Side-chain replacements in a minibinder for dUTPase

The target is a dUTPase from Bacillota.

Target sequence: MDKLEKIFYLQKKLDDKIIQQRNVEFDLEIWIEKEVLAIISELAELLNETNFKWWKNPKKIDNSAIKGEIIDVFHFVISICLKVGITPQELYDAYLDKNKENILRQEGLTEKKGYSLNE

Starting binder sequence: GLLQDFKNFQKAFKKFGENLVKEMEAQGGGNPALIKLFAAMFKVFAGETGLKLDPNDPVLQRAVIKMYKLFEDEIEASPEYKDIAKFVKAIQ

Backbone model:
Amino acid sequence: MDKLEKIFYLQKKLDDKIIQQRNVEFDLEIWIEKEVLAIISELAELLNETNFKWWKNPKKIDNSAIKGEIIDVFHFVISICLKVGITPQELYDAYLDKNKENILRQEGLTEKKGYSLNE
Amino acid sequence: GLLQDFKNFQKAFKKFGENLVKEMEAQGGGNPALIKLFAAMFKVFAGETGLKLDPNDPVLQRAVIKMYKLFEDEIEASPEYKDIAKFVKAIQ
């Protein structure tokens, strides 16, 4: 079992345990909404650990807290993948396709196409 | 009631989010990707994304409280956003 397969496996065991212990059953749409709101909460926590407000005096950065919030977001992303039926192989292949597409788009942005954007 | 407080919150938060994004863009020096993230997050709370938001859902309430705490100084700088704090108080 490679590392990505293990991450999906462990996340599924956690999600199944939570669903069983709380005796909850929601439609897929409702699960996605709840997990998106959870991600937004973790992103707010992550941003609060930074000096993103350039108009305010900087504070001491806690890199461990930042890493922790990133891992929390990642858990919710993998949980969503499981609920919509994305497998580890599908995630890997889709990432490669999107990464290639994003690289091509950046190359297109450095080349003027048809109508000039004058930027 | 709580539903009306939430509708008033969404209207105030829409105004807050639009004004803050404009200010971020006008001042310069900010990260464009971060400004896009904020704009997207603000649209969620303003009810502009199609997500069905239930003001009685504890998950939504927690997200609202965390978003309020993140921007409390900016929200409280103007009385025009008072309905944001009102809803936050109602769900605490």

All structures and binding effects described here are computed, not measured.

1. R62P and E74F, both in binder helix 3, together leave predicted affinity about the same. Arg62 only grazes target Ser41, so proline has little contact to lose. Glu74 forms a salt bridge with target Lys53 and a hydrogen bond to Trp55, whereas phenylalanine finds no lasting partner. New packing elsewhere, against target Trp54 and Ile40, may compensate. The starting sequence remains the working design.

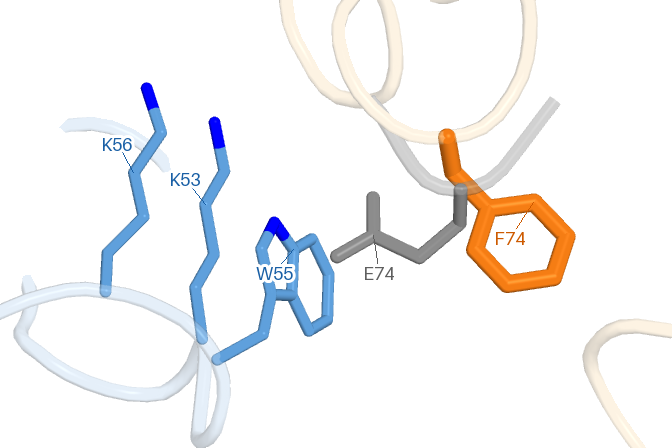
E74F beside target Lys53, Trp55 and Lys56, with the old side chain gray, the new one orange and target residues blue. These views use one predicted model apiece and draw its polar contacts as dashes; the text goes by what most predictions agree on, which may be fewer bonds.

2. With F71P in helix 3, predicted binding is much weaker. Phe71 rests against target Phe52 and Lys53, and the variant cannot be placed reliably on the target. Proline removes an aromatic surface and tends to disrupt helices, and either effect could be responsible.

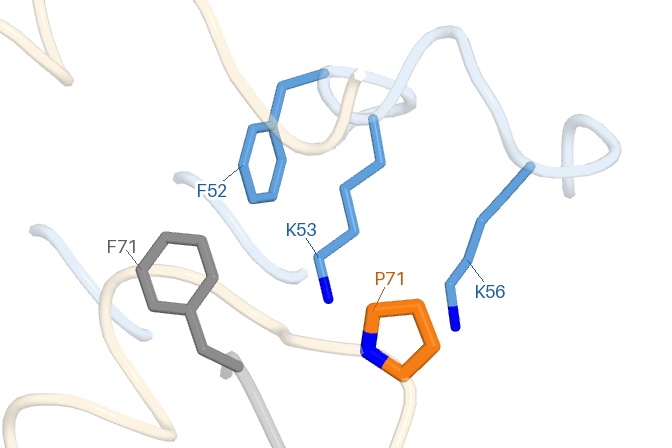
F71P overlaid on the earlier design's pose, with target Phe52, Lys53 and Lys56.

3. L70Q, also in helix 3, is expected to reduce affinity. Leu70 nestles among target Ala44, Leu47, Asn48 and Phe52 and makes a backbone hydrogen bond with Lys53. The variant's binding mode is uncertain, but a polar amide probably suits this largely nonpolar patch poorly.

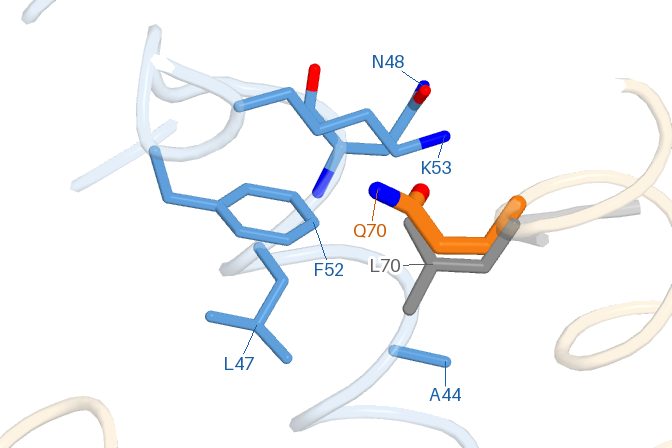
L70Q with target Ala44, Leu47, Asn48, Phe52 and Lys53.

4. D73N in helix 3 has essentially no predicted effect. Aspartate forms a salt bridge with target Lys56, which the neutral asparagine merely brushes, while binder Met41 gains contact with target Leu43. The charge pair appears dispensable, but the replacement is not kept.

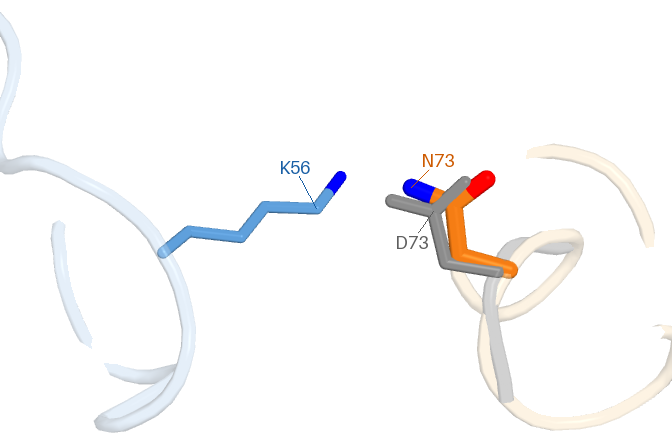
D73N beside target Lys56.

5. For L51M, in the loop between binder helices 2 and 3, predicted affinity is much higher. Leucine touches target Glu33, while the longer, flexible methionine also reaches the nonpolar Leu37. Elsewhere, binder Leu34 meets target Leu47, binder Arg62 pairs with target Glu42, and binder Ala63 gains a backbone hydrogen bond to target Ser41. The added reach may help seat the whole interface. This variant becomes the working design.

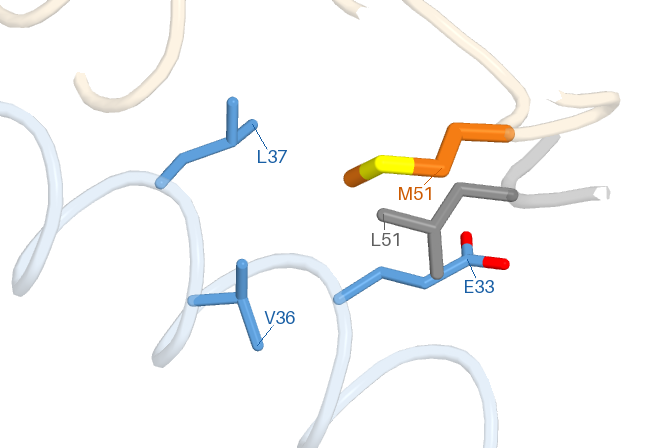
L51M with target Glu33, Val36 and Leu37.

6. The predicted effect of A63W in helix 3 is strongly negative. Ala63 lies against target Leu37, close enough to Ser41 for a backbone hydrogen bond. No dependable complex emerges with tryptophan, plausibly because its large ring cannot fit where the helices approach so closely.

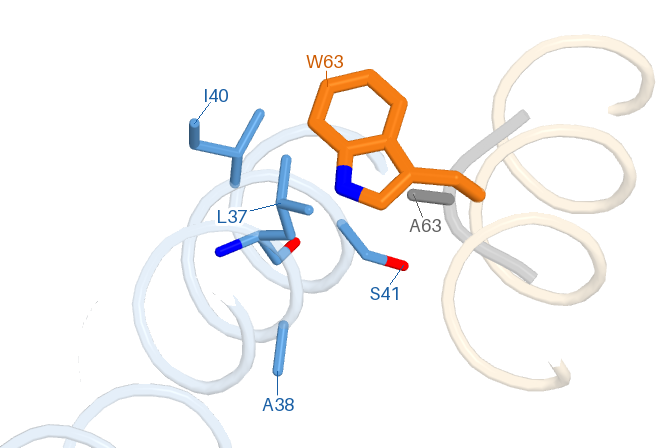
A63W with target Leu37, Ala38, Ile40 and Ser41.

7. Combining F38W in helix 2 with A63L in helix 3 greatly reduces predicted binding. Phe38 normally covers target Leu47 and Phe52, and Ala63 adjoins target Leu37 and Ser41. Both replacements add bulk, so crowding is a reasonable inference, but the variant's placement is unresolved and their effects cannot be separated.

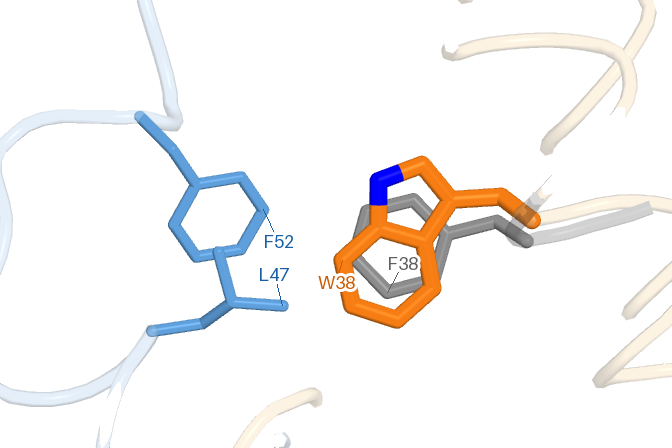
F38W overlaid on the earlier design's pose, with target Leu47 and Phe52.

8. P32L in helix 2 and M51N in the following loop give a much lower predicted affinity. Position 32 has no persistent target contact with either residue. The short, polar Asn51 gives up methionine's contacts with target Glu33 and Leu37, and binder Arg62 loses its salt bridge to target Glu42. This points toward position 51, although an effect of P32L on the fold is not excluded.

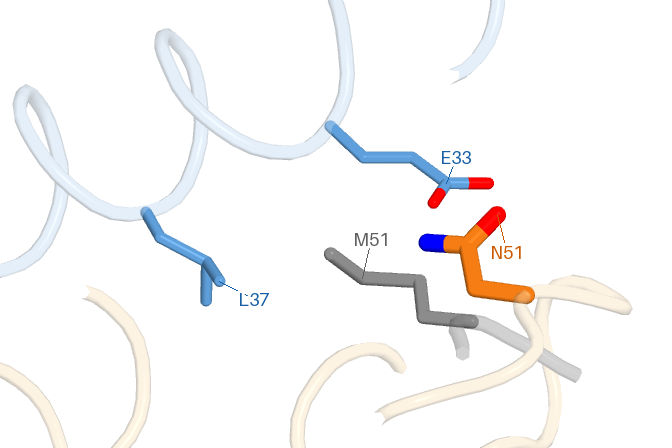
M51N beside target Glu33 and Leu37.

9. F45Y in helix 2, paired with R62K in helix 3, is expected to reduce affinity sharply. In the working design, Phe45 leans on target Ile40 and Arg62 bridges target Glu42 and Glu45. The variant yields no trustworthy arrangement. A hydroxyl may be unwelcome beside isoleucine, or lysine may span the carboxylates less well than arginine's broad guanidinium group.

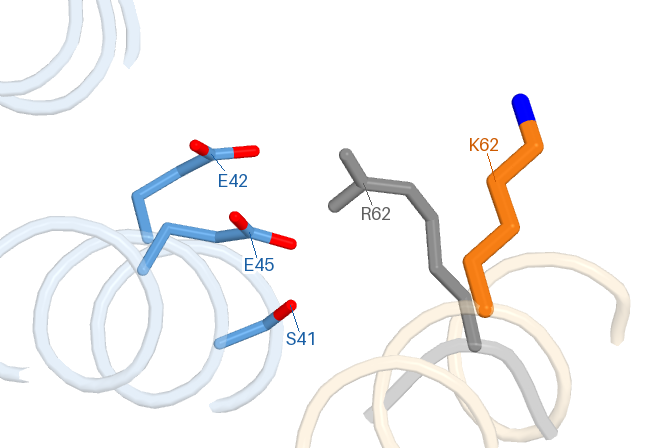
R62K with target Ser41, Glu42 and Glu45.

10. K66S in helix 3 leaves predicted binding practically unchanged. Lysine lies along target Ser41 and forms a salt bridge with Glu45. Serine still touches Ser41 and offers Glu45 a hydrogen bond, apparently an adequate substitute. The working design keeps Lys66.

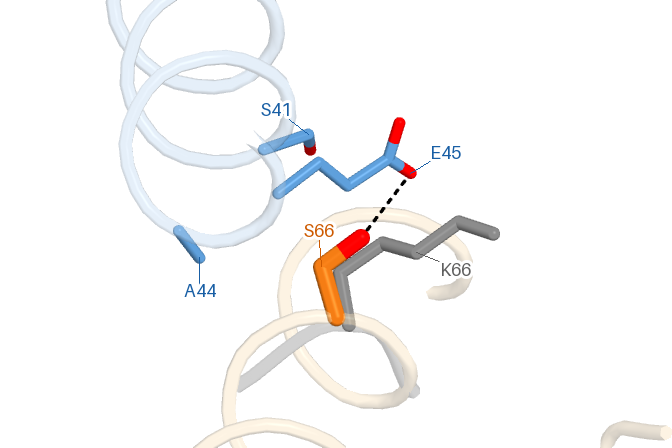
K66S with target Ser41, Ala44 and Glu45.

11. With Q27V in helix 1 and K52H in the loop after helix 2, predicted affinity stays about level. Valine forfeits glutamine's hydrogen bond to target Trp54. His52 contacts target Ile30 and hydrogen-bonds to Glu33, which lysine hardly reaches. Binder Leu34 and Asp73 lose packing against target Leu47 and Lys56, respectively. Gains and losses may cancel, and neither replacement is retained.

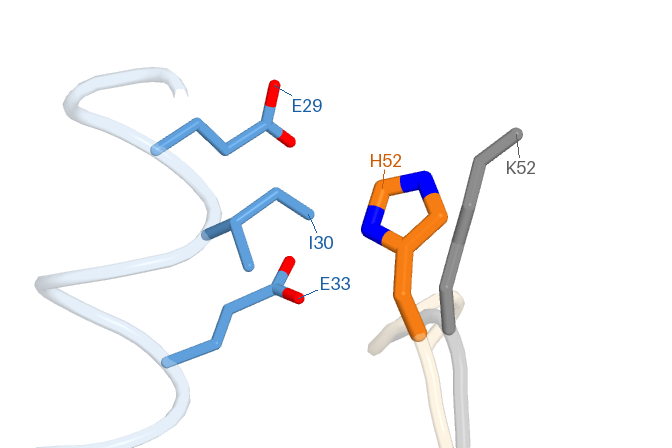
K52H with target Glu29, Ile30 and Glu33.

12. L70F and E74I in helix 3 make predicted binding far weaker. Phe70 keeps most of leucine's neighbors but loses target Ala44 and leans on Lys53. Ile74 still touches target Trp55, without glutamate's hydrogen bond to it or salt bridges to Lys53 and Lys56. Contacts from binder helix 1 also rearrange. Since variant 1 tolerates losing Glu74, a poor fit of Phe70 is plausible, though it is not tested alone.

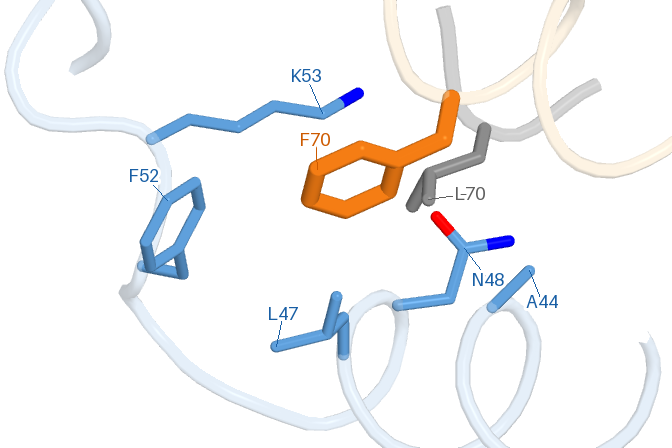
L70F with target Ala44, Leu47, Asn48, Phe52 and Lys53.

13. The predicted effect of K66R in helix 3 is roughly neutral. Arginine preserves lysine's contacts and adds a hydrogen bond to target Ser41 and a salt bridge to Glu42. However, binder Arg62 loses its own bridge to that glutamate, and some packing disappears elsewhere. The arginines may be competing for a partner. Lys66 stays.

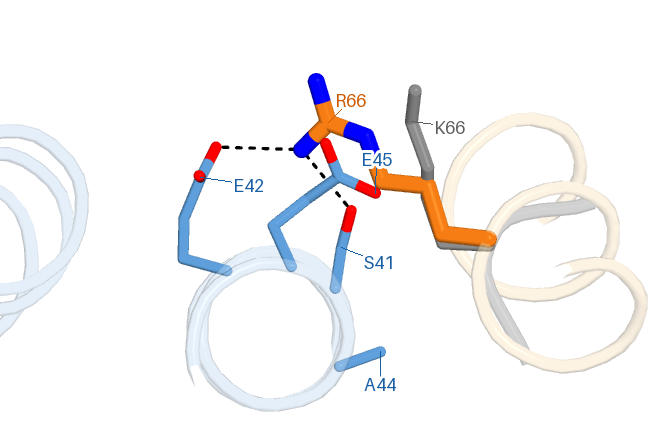
K66R with target Ser41, Glu42, Ala44 and Glu45.

14. When A63V and K66L are made together in helix 3, predicted affinity is much lower. The original residues flank target Ser41, and the variant has no reliable bound structure. Branched valine may crowd the space beside target Leu37, while leucine cannot offer target Glu45 the polar interaction that lysine, serine and arginine provide.

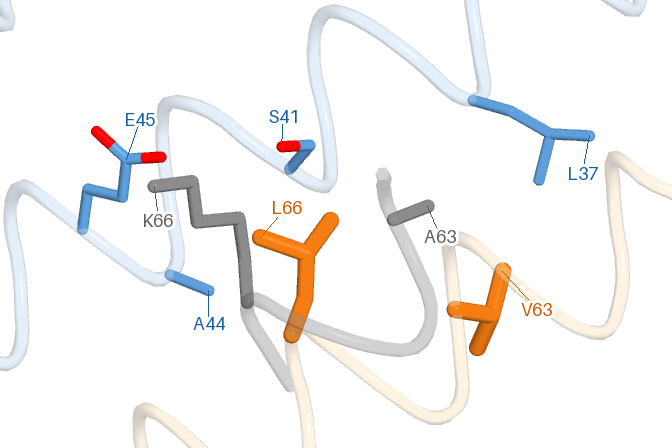
K66L and A63V with target Leu37, Ser41, Ala44 and Glu45.

15. L20M in helix 1 and F45L in helix 2 are together expected to enhance affinity. Leu20 has no stable target contact, whereas Met20 lies against target Trp55, a favorable pairing of sulfur-containing and aromatic side chains. Leu45 gives up phenylalanine's contact with target Ile40 and only skims Leu37. Binder Met67 now meets target Ile40 and binder Met41 meets target Leu43, although binder Met24 and Phe71 lose touch with target Trp55 and Lys53, respectively. The benefit may come from either replacement, and both enter the working design.

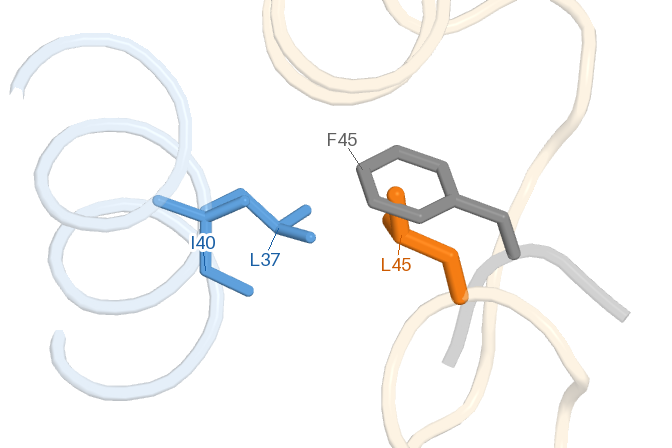
F45L beside target Leu37 and Ile40.

16. With M20Q in helix 1 and K66R in helix 3, predicted binding is weaker. Polar Gln20 retains little of methionine's contact with target Trp55, and Arg66 again takes over target Glu42 from binder Arg62. Because K66R alone is neutral in variant 13, lost packing at position 20 is the likelier cause, though the backgrounds differ.

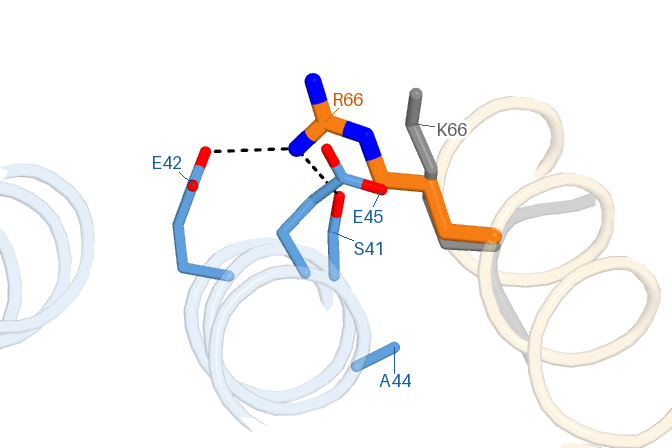
K66R among target Ser41, Glu42, Ala44 and Glu45.

17. Q27Y in helix 1 and D57Q in the loop before helix 3 produce little change in predicted affinity. Tyrosine stays against target Trp54 but lacks glutamine's hydrogen bond, and Gln57 trades aspartate's salt bridge with target Lys34 for a glancing contact. These polar links may contribute little, or aromatic packing may offset their loss. Neither replacement is adopted.

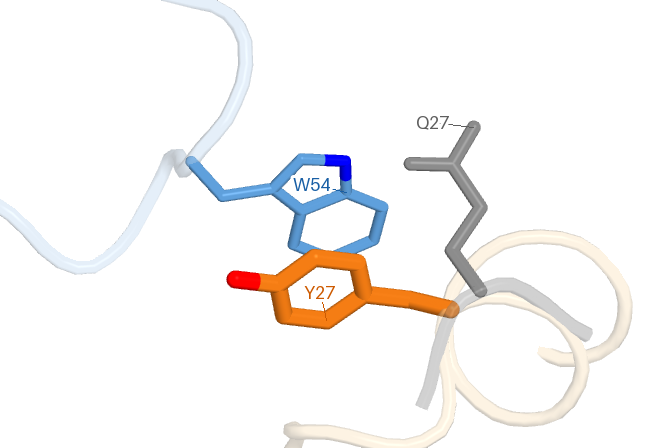
Q27Y beside target Trp54.

The best design overall is variant 15, which carries L20M, F45L and L51M. Its predicted binding is much stronger than that of the starting binder, and its interface is modelled with confidence.

Final binder sequence: GLLQDFKNFQKAFKKFGENMVKEMEAQGGGNPALIKLFAAMFKVLAGETGMKLDPNDPVLQRAVIKMYKLFEDEIEASPEYKDIAKFVKAIQ

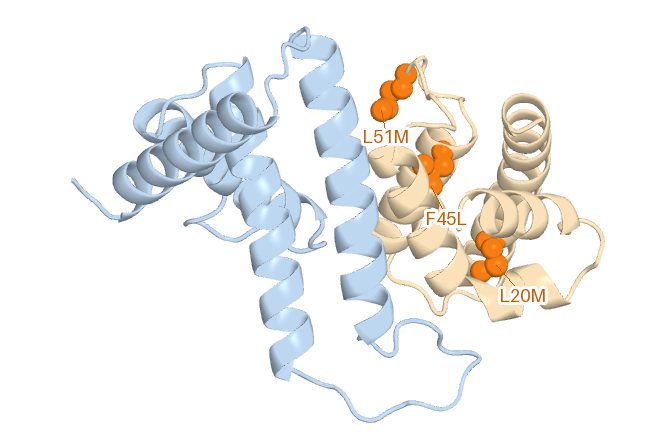
The final complex, with the target pale blue, the binder pale orange and side chains that differ from the start shown as orange spheres.

The predictions favor a binder that covers the target's nonpolar helical face, from Leu37 through Ile40, Leu43 and Ala44 to Leu47, and continues onto its aromatic loop at Phe52, Trp54 and Trp55. On the binder, this calls for a long, flexible nonpolar side chain at position 51, leucine at 70 and phenylalanine at 71, supported by Phe38 and by Met20 combined with Leu45. Position 63 appears to need a small residue, since every variant that enlarges it fares much worse, although only tryptophan is tested alone.

The target's acidic Glu42 and Glu45 are served by binder Arg62 and a hydrogen-bond donor at 66, where lysine, arginine and serine perform alike. The salt bridges from binder positions 57, 73 and 74 look more negotiable, as each is lost in some variant without a net predicted cost. The predictions argue against proline at binder position 71, glutamine at 70 and bulk at 63 and, on the less direct evidence of paired replacements, against polar amides at 20 and 51 or larger side chains at 38, 45 and 70.